Q: What is the target?

A: It is a bacterial ASCH domain-containing protein, possibly one domain of a longer chain. The binder is an 87-residue minibinder.

Q: Here is the target sequence: MTDIAERWWQALRRDRPDLALPEQYDLWYFGDSEDLARELLELVLAGTKTATAGLVWGADEAGTPKPGGYSLITDFDGTPRCVLQTMEVRVLPFDRVDAAFAHDEGEDDRSLASWREAHWSYFGRRCAELGREPTLDMPVFCERFRLVYPQPRG

And here is the starting binder: LELDEVARLTDAEIAMNSLHLYVFERVGDEWEPVAGPRRLDPRQIRALSSEEDLAELVREVLREAGVEPPEDLSGYRARVVLLRPRY

This is the structural model for those sequences.
């Protein structure tokens, strides 16, 4: 049984064999709302956003992206939009994320202060859904990626 | 009506993931996507554990796609895809 994302992925593999895309990919979108997903995706497509962060919950960092892995990024409603390749991943306490990483996320004014405010709010919403409080030492994965498809705008 | 890839979902998995429902119709020996993806809210996610509630959700999704659902959904399957959003 082949869903729309899988059909899109296989079509891209056939149409662009030069990309050497594997069978396996992660499927996800940015943020937690239509507006946020659209805004962050636009930054990726513009080449401004080259990094992303997510919460690490559970033991052994299960579900954390791995260098070399591919992602199919959708909009908030699940429509495929782009392909990323993970280049680097670090797991850090929230308060140990540095200004260089915040800059690479490309959001707002690209400052660490803005990054902390936005991500504290976002991760706080994730924590609340789990019945937990956010903490400064909560583990986050910090992922740097490259845009594989479509080609970055110039 | 069968639901593919519905594992038992913990509260943590629900909070960490975005779940999308796809609906497929049997066409000959194959399954063709006919509706979705439809992003599920937490109430709809919990309804996936009930055959009656799942059937009603599938009918709603089919109607949104312009497909009038038959009384018997044996020619349909649903699939949930789990995603872990990032910022």
């Amino acid at each position: 049984m082949t869903d729309i994302a899988e059909r899109w992925w296989q079509a891209l593999r056939r149409d662009r064999p030069d990309l050497a895309l594997p069978e396996q990919y992660d499927l996800w979108y940015f943020g937690d709302s239509e507006d946020l997903a659209r805004e962050l995706l636009e930054l990726v497509l513009a080449g401004t956003k080259t990094a992303t962060a997510g919460l690490v919950w559970g033991a052994d960092e299960a579900g954390t992206p791995k260098p070399g892995g591919y992602s199919l990024i959708t909009d908030f409603d699940g429509t495929p939009r782009c392909v990323l390749q993970t280049m680097e991943v670090r797991v850090l306490p929230f308060d140990r994320v540095d200004a260089a990483f915040a800059h690479d996320e490309g959001e707002d004014d690209r400052s660490l202060a803005s990054w902390r405010e936005a991500h504290w709010s976002y991760f706080g919403r994730r924590c609340a859904e789990l019945g937990r409080e956010p903490t400064l030492d909560m583990p986050v994965f910090c992922e740097r990626f490259r845009l594989v498809y479509p080609q970055p705008r110039g | 009506l069968e639901l593919d890839e519905v594992a038992r979902l913990t509260d943590a998995e629900i909070a960490m993931n975005s779940l999308h429902l796809y609906v497929f119709e049997r066409v000959g020996d194959e399954w063709e996507p006919v509706a979705g993806p439809r992003r599920l809210d937490p109430r709809q996610i919990r309804a996936l554990s009930s055959e009656e509630d799942l059937a009603e959700l599938v009918r709603e999704v089919l109607r949104e796609a312009g497909v009038e659902p038959p009384e018997d959904l044996s020619g349909y399957r649903a699939r949930v895809v789990l995603l872990r959003p990032r910022y």

Which site on the target are we considering?

A: It spans the N-terminus, a strand and loop from D26 to G31, a loop around F76, and nearby strands and helices that include T52, E107 and Y122. All structures and binding outcomes here are computed, and none are measured. Every mutation is in the binder, and each trial is compared with the running best, initially the starting design.

Q: So if I introduce E32Q and R86Y, does predicted binding go down?

A: Yes, it drops. Binder position 32, in the third strand, loses a negative charge, and position 86, in the C-terminal tail, loses a positive one. Neither this variant nor the starting design docks convincingly, so contacts cannot explain the difference. The starting design stays.

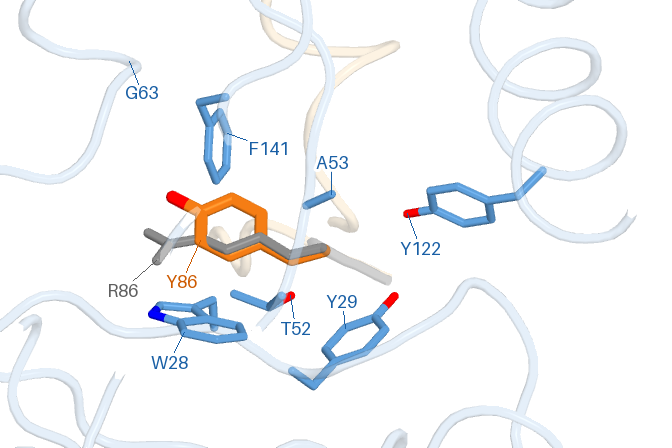
R86Y is shown near target W28, T52 and F141, with the old side chain gray, the new one orange and target residues blue. These views use one predicted model apiece and draw its polar contacts as dashes; the discussion ignores those that don't recur across predictions.

Q: Does P33Q strengthen or weaken the modelled complex?

A: It strengthens it greatly, and a credible pose appears. Q33, in the binder's third strand, lies against target D3 and hydrogen bonds to the backbone of target I4. Glutamine offers a polar amide and a backbone NH, both absent from proline, so it may suit both the strand and its target neighbours better. This becomes the running best.

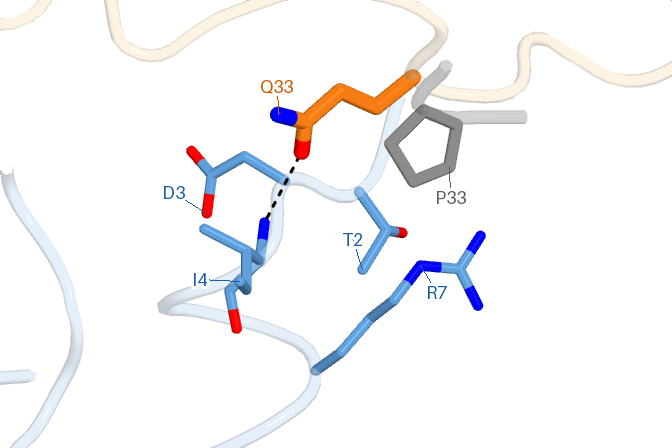
P33Q is shown beside target T2, D3, I4 and R7.

Q: What's the likely effect of S18P with Y87R?

A: Likely a gain in binding. At the binder's tip, R87 keeps the tyrosine's contacts with target L36, L40, E107, A118, H119 and Y122, along with its backbone hydrogen bonds. It adds a salt bridge to target E107, though it sits near the positive target R125. In a binder loop, P18 gives up serine's hydrogen bond to target Y29, while binder H20 gains one. The salt bridge is a plausible cause, but the mutations are not tested apart. Both are carried forward.

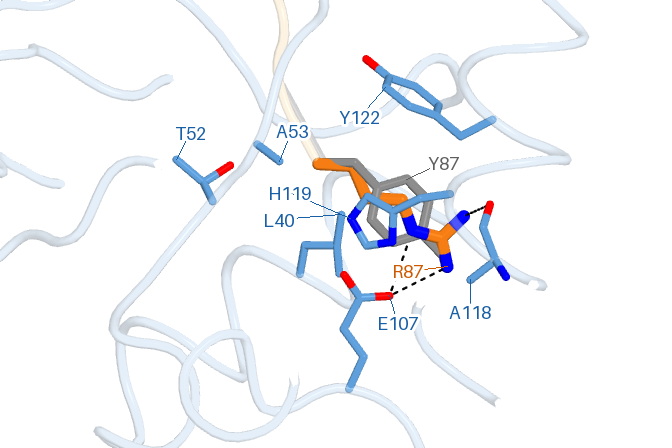
Y87R is shown among target residues including E107, H119 and Y122.

Q: How would you describe the predicted impact of P85F and R87T on binding?

A: Strongly negative, most likely, with no reliable pose left. In the binder's tail, P85 rests on target Y29 and R87 pairs with target E107. Threonine is short and uncharged, so it cannot replace that salt bridge, and phenylalanine removes proline's backbone restraint. Either could be responsible, and neither is kept.

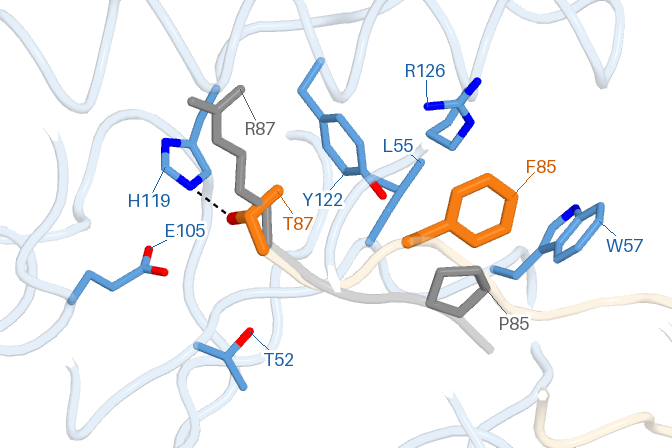
R87T and P85F are shown with target residues including W57, H119 and Y122.

Q: Is M16L with H20F likely to be harmful to binding?

A: No, likely beneficial. In the binder's first helix, M16 touches target L55 and W57, whereas L16 touches target W57, R126 and L130. In the second strand, F20 loses histidine's hydrogen bond to target Y29 but still leans on that ring and also reaches target D77. Better nonpolar packing may explain the gain, though the credit cannot be divided. Both join the running best.

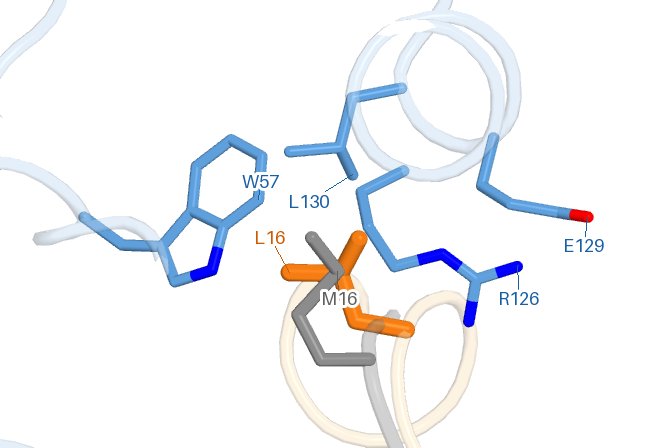
M16L is shown near target W57, R126 and L130, with the old binder laid onto the new pose.

Q: So if I introduce R77Y and R84I, does computed binding go down?

A: Yes, it drops sharply, and the placement becomes uncertain. Binder R77, in the fourth strand, contacts target M1, while R84 in the tail only brushes target L27, W28 and G63. Removing two positive charges against an acidic target may matter, but these light contacts do not explain so large a loss. Both arginines stay.

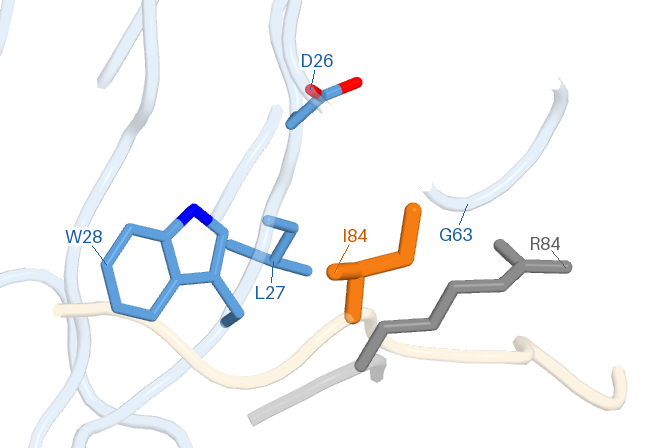
R84I is shown near target D26, L27, W28 and G63, with the variant laid onto the earlier design's pose.

Q: Do F24R, Q33P and P85L together strengthen or weaken the predicted complex?

A: They weaken it. F24, in the binder's second strand, covers target M1, T2 and D3, but arginine touches only T2. P33 still fits against the target's N-terminal stretch, without the hydrogen bond to I4, and L85 still meets target Y29. Binder D4, R77 and R79 also lose contacts with target M1. This suggests a looser hold on that end of the target, though proline at 33 evidently allows docking here. The running best is unchanged.

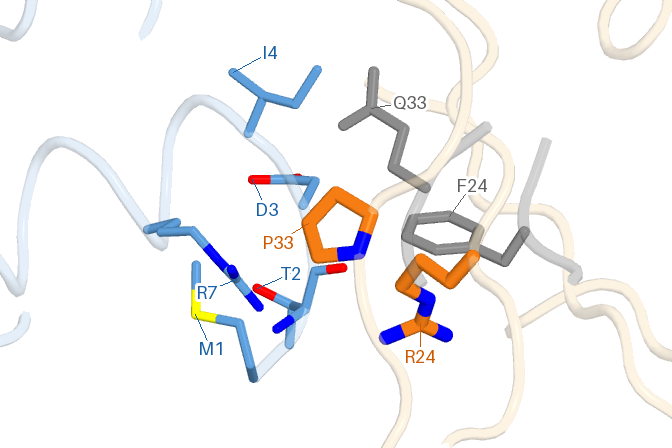
Q33P and F24R are shown beside target M1, T2, D3, I4 and R7.

Q: What's the likely effect of R87K?

A: Likely no real change in binding. Lysine at the binder's tip keeps the salt bridge to target E107, the backbone hydrogen bonds, and the contacts with target L36, H119 and Y122. It loses touch with target A118 but also avoids the close approach to target R125. Either long, positive side chain seems to serve, and R87 is retained.

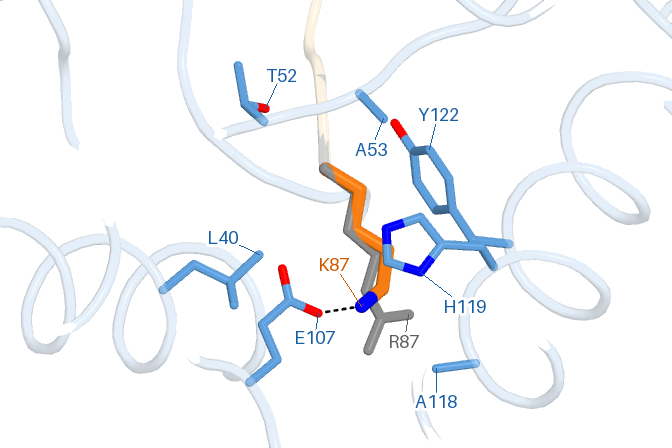
R87K is shown among target residues including E107, H119 and Y122.

Q: How would you describe the modelled impact of L16W, P85I and R86Y on binding?

A: Negative, most likely. In the binder's helix, W16 keeps leucine's partners and adds target L55. In the tail, I85 reaches target D32 and R126 as well as Y29. Y86 lies against target W28, T52, P65 and F141, as arginine does, but loses the salt bridges to target D26 and E143. The extra packing may not repay those lost charge pairs, although R86Y is not isolated. None is kept.

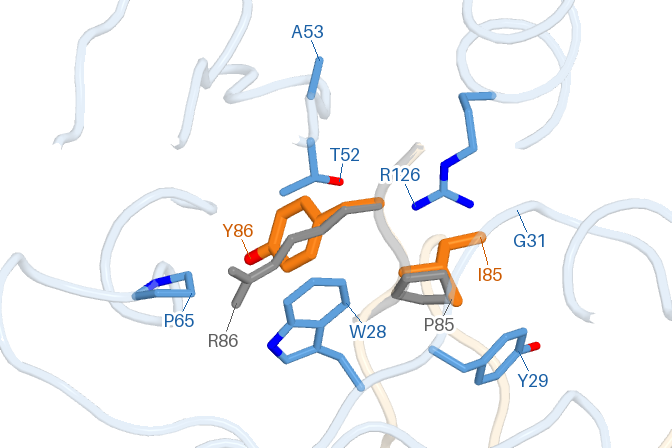
R86Y and P85I are shown with target residues including W28, Y29, T52 and P65.

Q: Is L16S with F20Y likely to be harmful to binding?

A: Yes, likely very harmful, and no dependable pose remains. Serine is too small and polar to replace binder L16 against target W57, R126 and L130. Tyrosine adds a hydroxyl to the binder ring that meets target Y29 and D77. Losing leucine is the bigger chemical change, but tyrosine may contribute. Both are discarded.

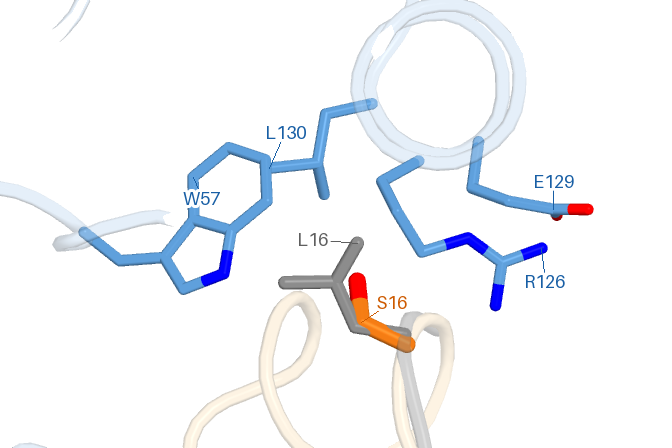
L16S is shown near target W57, R126 and L130, with the variant laid onto the earlier design's pose.

Q: So if I introduce D53E, Y76V and V81I, does expected binding go down?

A: No, it goes up. Binder positions 53, in the third helix, and 76, in the fourth strand, have no lasting target contact before or after. Position 81, in that same strand, only grazes target D3 and L27 either way. The contacts do not explain the gain. Glutamate favors helices and valine favors strands, so the binder's own fold may benefit. All three enter the running best.

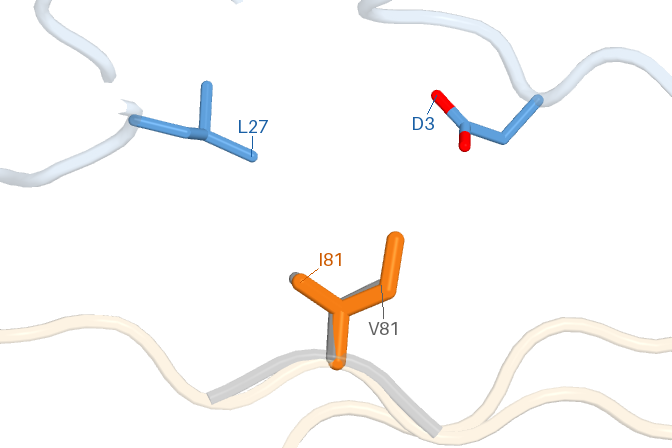
V81I is shown near target D3 and L27.

Q: Do A12L and L16G strengthen or weaken the computed complex?

A: They weaken it greatly, and the binder shifts position. Both lie in its first helix, where A12 skims target L130 and L16 sits against target W57, R126 and L130. Afterwards, neither position holds a stable contact. Glycine removes the packing side chain and may loosen the helix, and the new leucine at 12 does not compensate. Neither is kept.

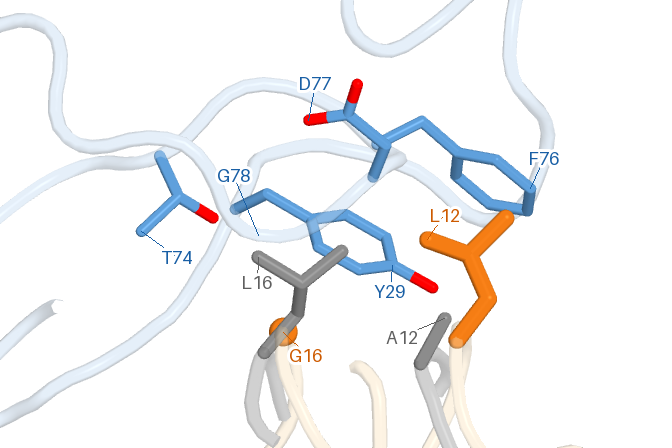
L16G and A12L are shown with target Y29, T74, F76, D77 and G78, with the old binder laid onto the new pose.

Q: What's the likely effect of F24Y?

A: Likely a loss in binding. In the binder's second strand, tyrosine keeps contact with target M1 but loses T2 and D3. Only a hydroxyl is added, so this spot seems to prefer a plain nonpolar ring, consistent with arginine's reduced contact there. F24 stays.

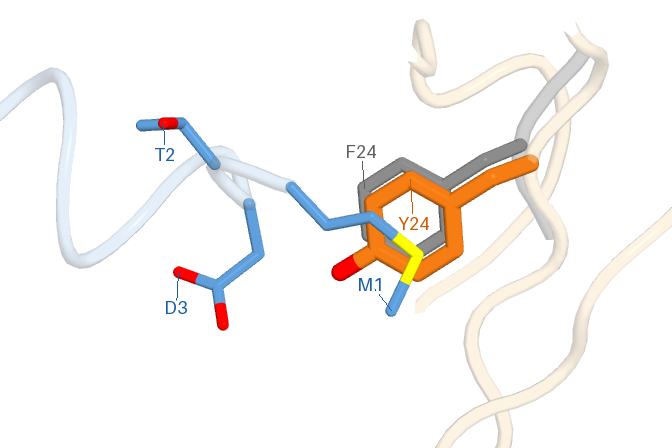
F24Y is shown beside target M1, T2 and D3.

Q: How would you describe the predicted impact of L16V and P85T on binding?

A: Strongly negative, most likely. V16 in the binder's helix still touches target W57 and L130, but loses both its packing and its backbone hydrogen bond with target R126. T85 in the tail keeps target Y29 and adds a hydrogen bond to target Y122. Valine's shorter reach, the loss of proline's rigidity, or both may outweigh that new bond. The running best stands.

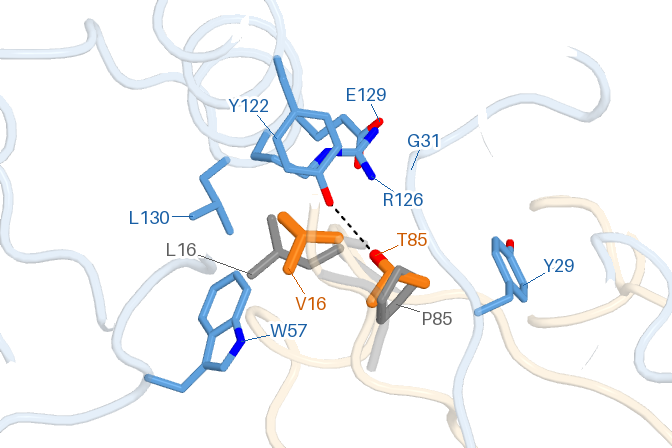
L16V and P85T are shown with target residues including Y29, W57, Y122 and R126.

Q: Is F20E likely to be harmful to binding?

A: Yes, likely harmful. The binder's F20 ring lies on target Y29 and D77, whereas glutamate hardly reaches Y29. Binder R39 also loses its hydrogen bond to Y29, and binder P37 its contact with target G78. An acid probably suits this spot poorly, offering less surface and a charge like that of D77. F20 stays.

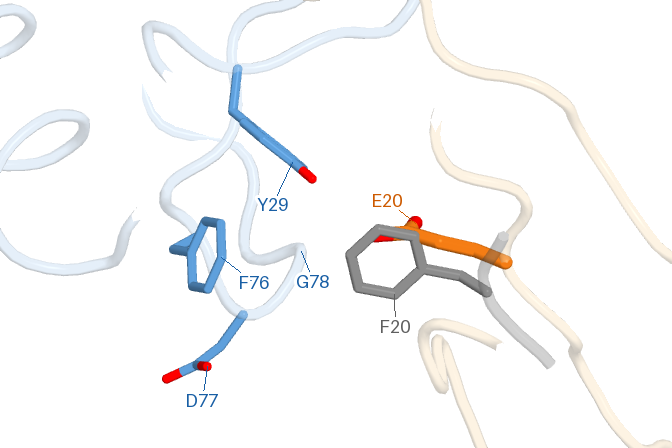
F20E is shown near target Y29, F76, D77 and G78.

Q: So if I introduce P37E and R77K, does modelled binding go down?

A: Yes, it drops steeply, leaving no convincing pose. P37, in a binder loop, rests on target G78, and binder R77 contacts target M1. Glutamate may loosen the loop and repel target D77, though even the conservative lysine swap cannot be cleared of blame. Neither is kept.

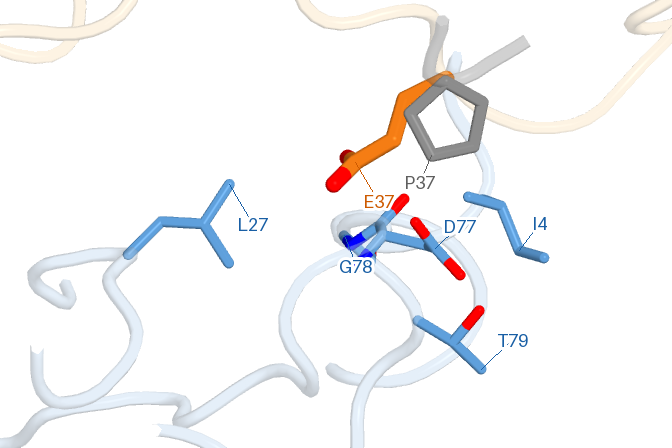
P37E is shown near target D77, G78 and T79, with the variant laid onto the earlier design's pose.

Q: Which design is best overall?

A: The one carrying M16L, S18P, H20F, P33Q, D53E, Y76V, V81I and Y87R. It is predicted to bind far better than the start, with a confidently modelled interface.

Its sequence is: LELDEVARLTDAEIALNPLFLYVFERVGDEWEQVAGPRRLDPRQIRALSSEEELAELVREVLREAGVEPPEDLSGVRARVILLRPRR

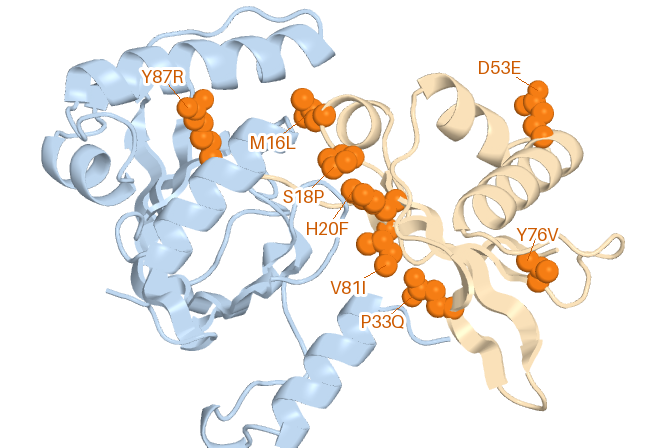
The whole final complex is shown with the target pale blue, the binder pale orange, and side chains that differ from the start as orange spheres.

Q: What does this target want from a binder?

A: The predictions favor a positively charged tail, with binder R86 pairing with target D26 and E143, and arginine or lysine at 87 pairing with target E107. At the target's N-terminus, they favor phenylalanine at binder position 24 and glutamine at 33, with binder R79 bridging to target D3. Around target Y29, they favor phenylalanine at 20, accompanied by binder P18, R39 and P85. Leucine at 16 suits the patch formed by target W57, R126 and L130.

The clearest things to avoid are tyrosine at 24 and glutamate at 20, each predicted to weaken binding on its own. Shrinking L16, replacing P37, R77 or P85, and removing the tail's positive charges also look risky, though those changes appear only in combinations.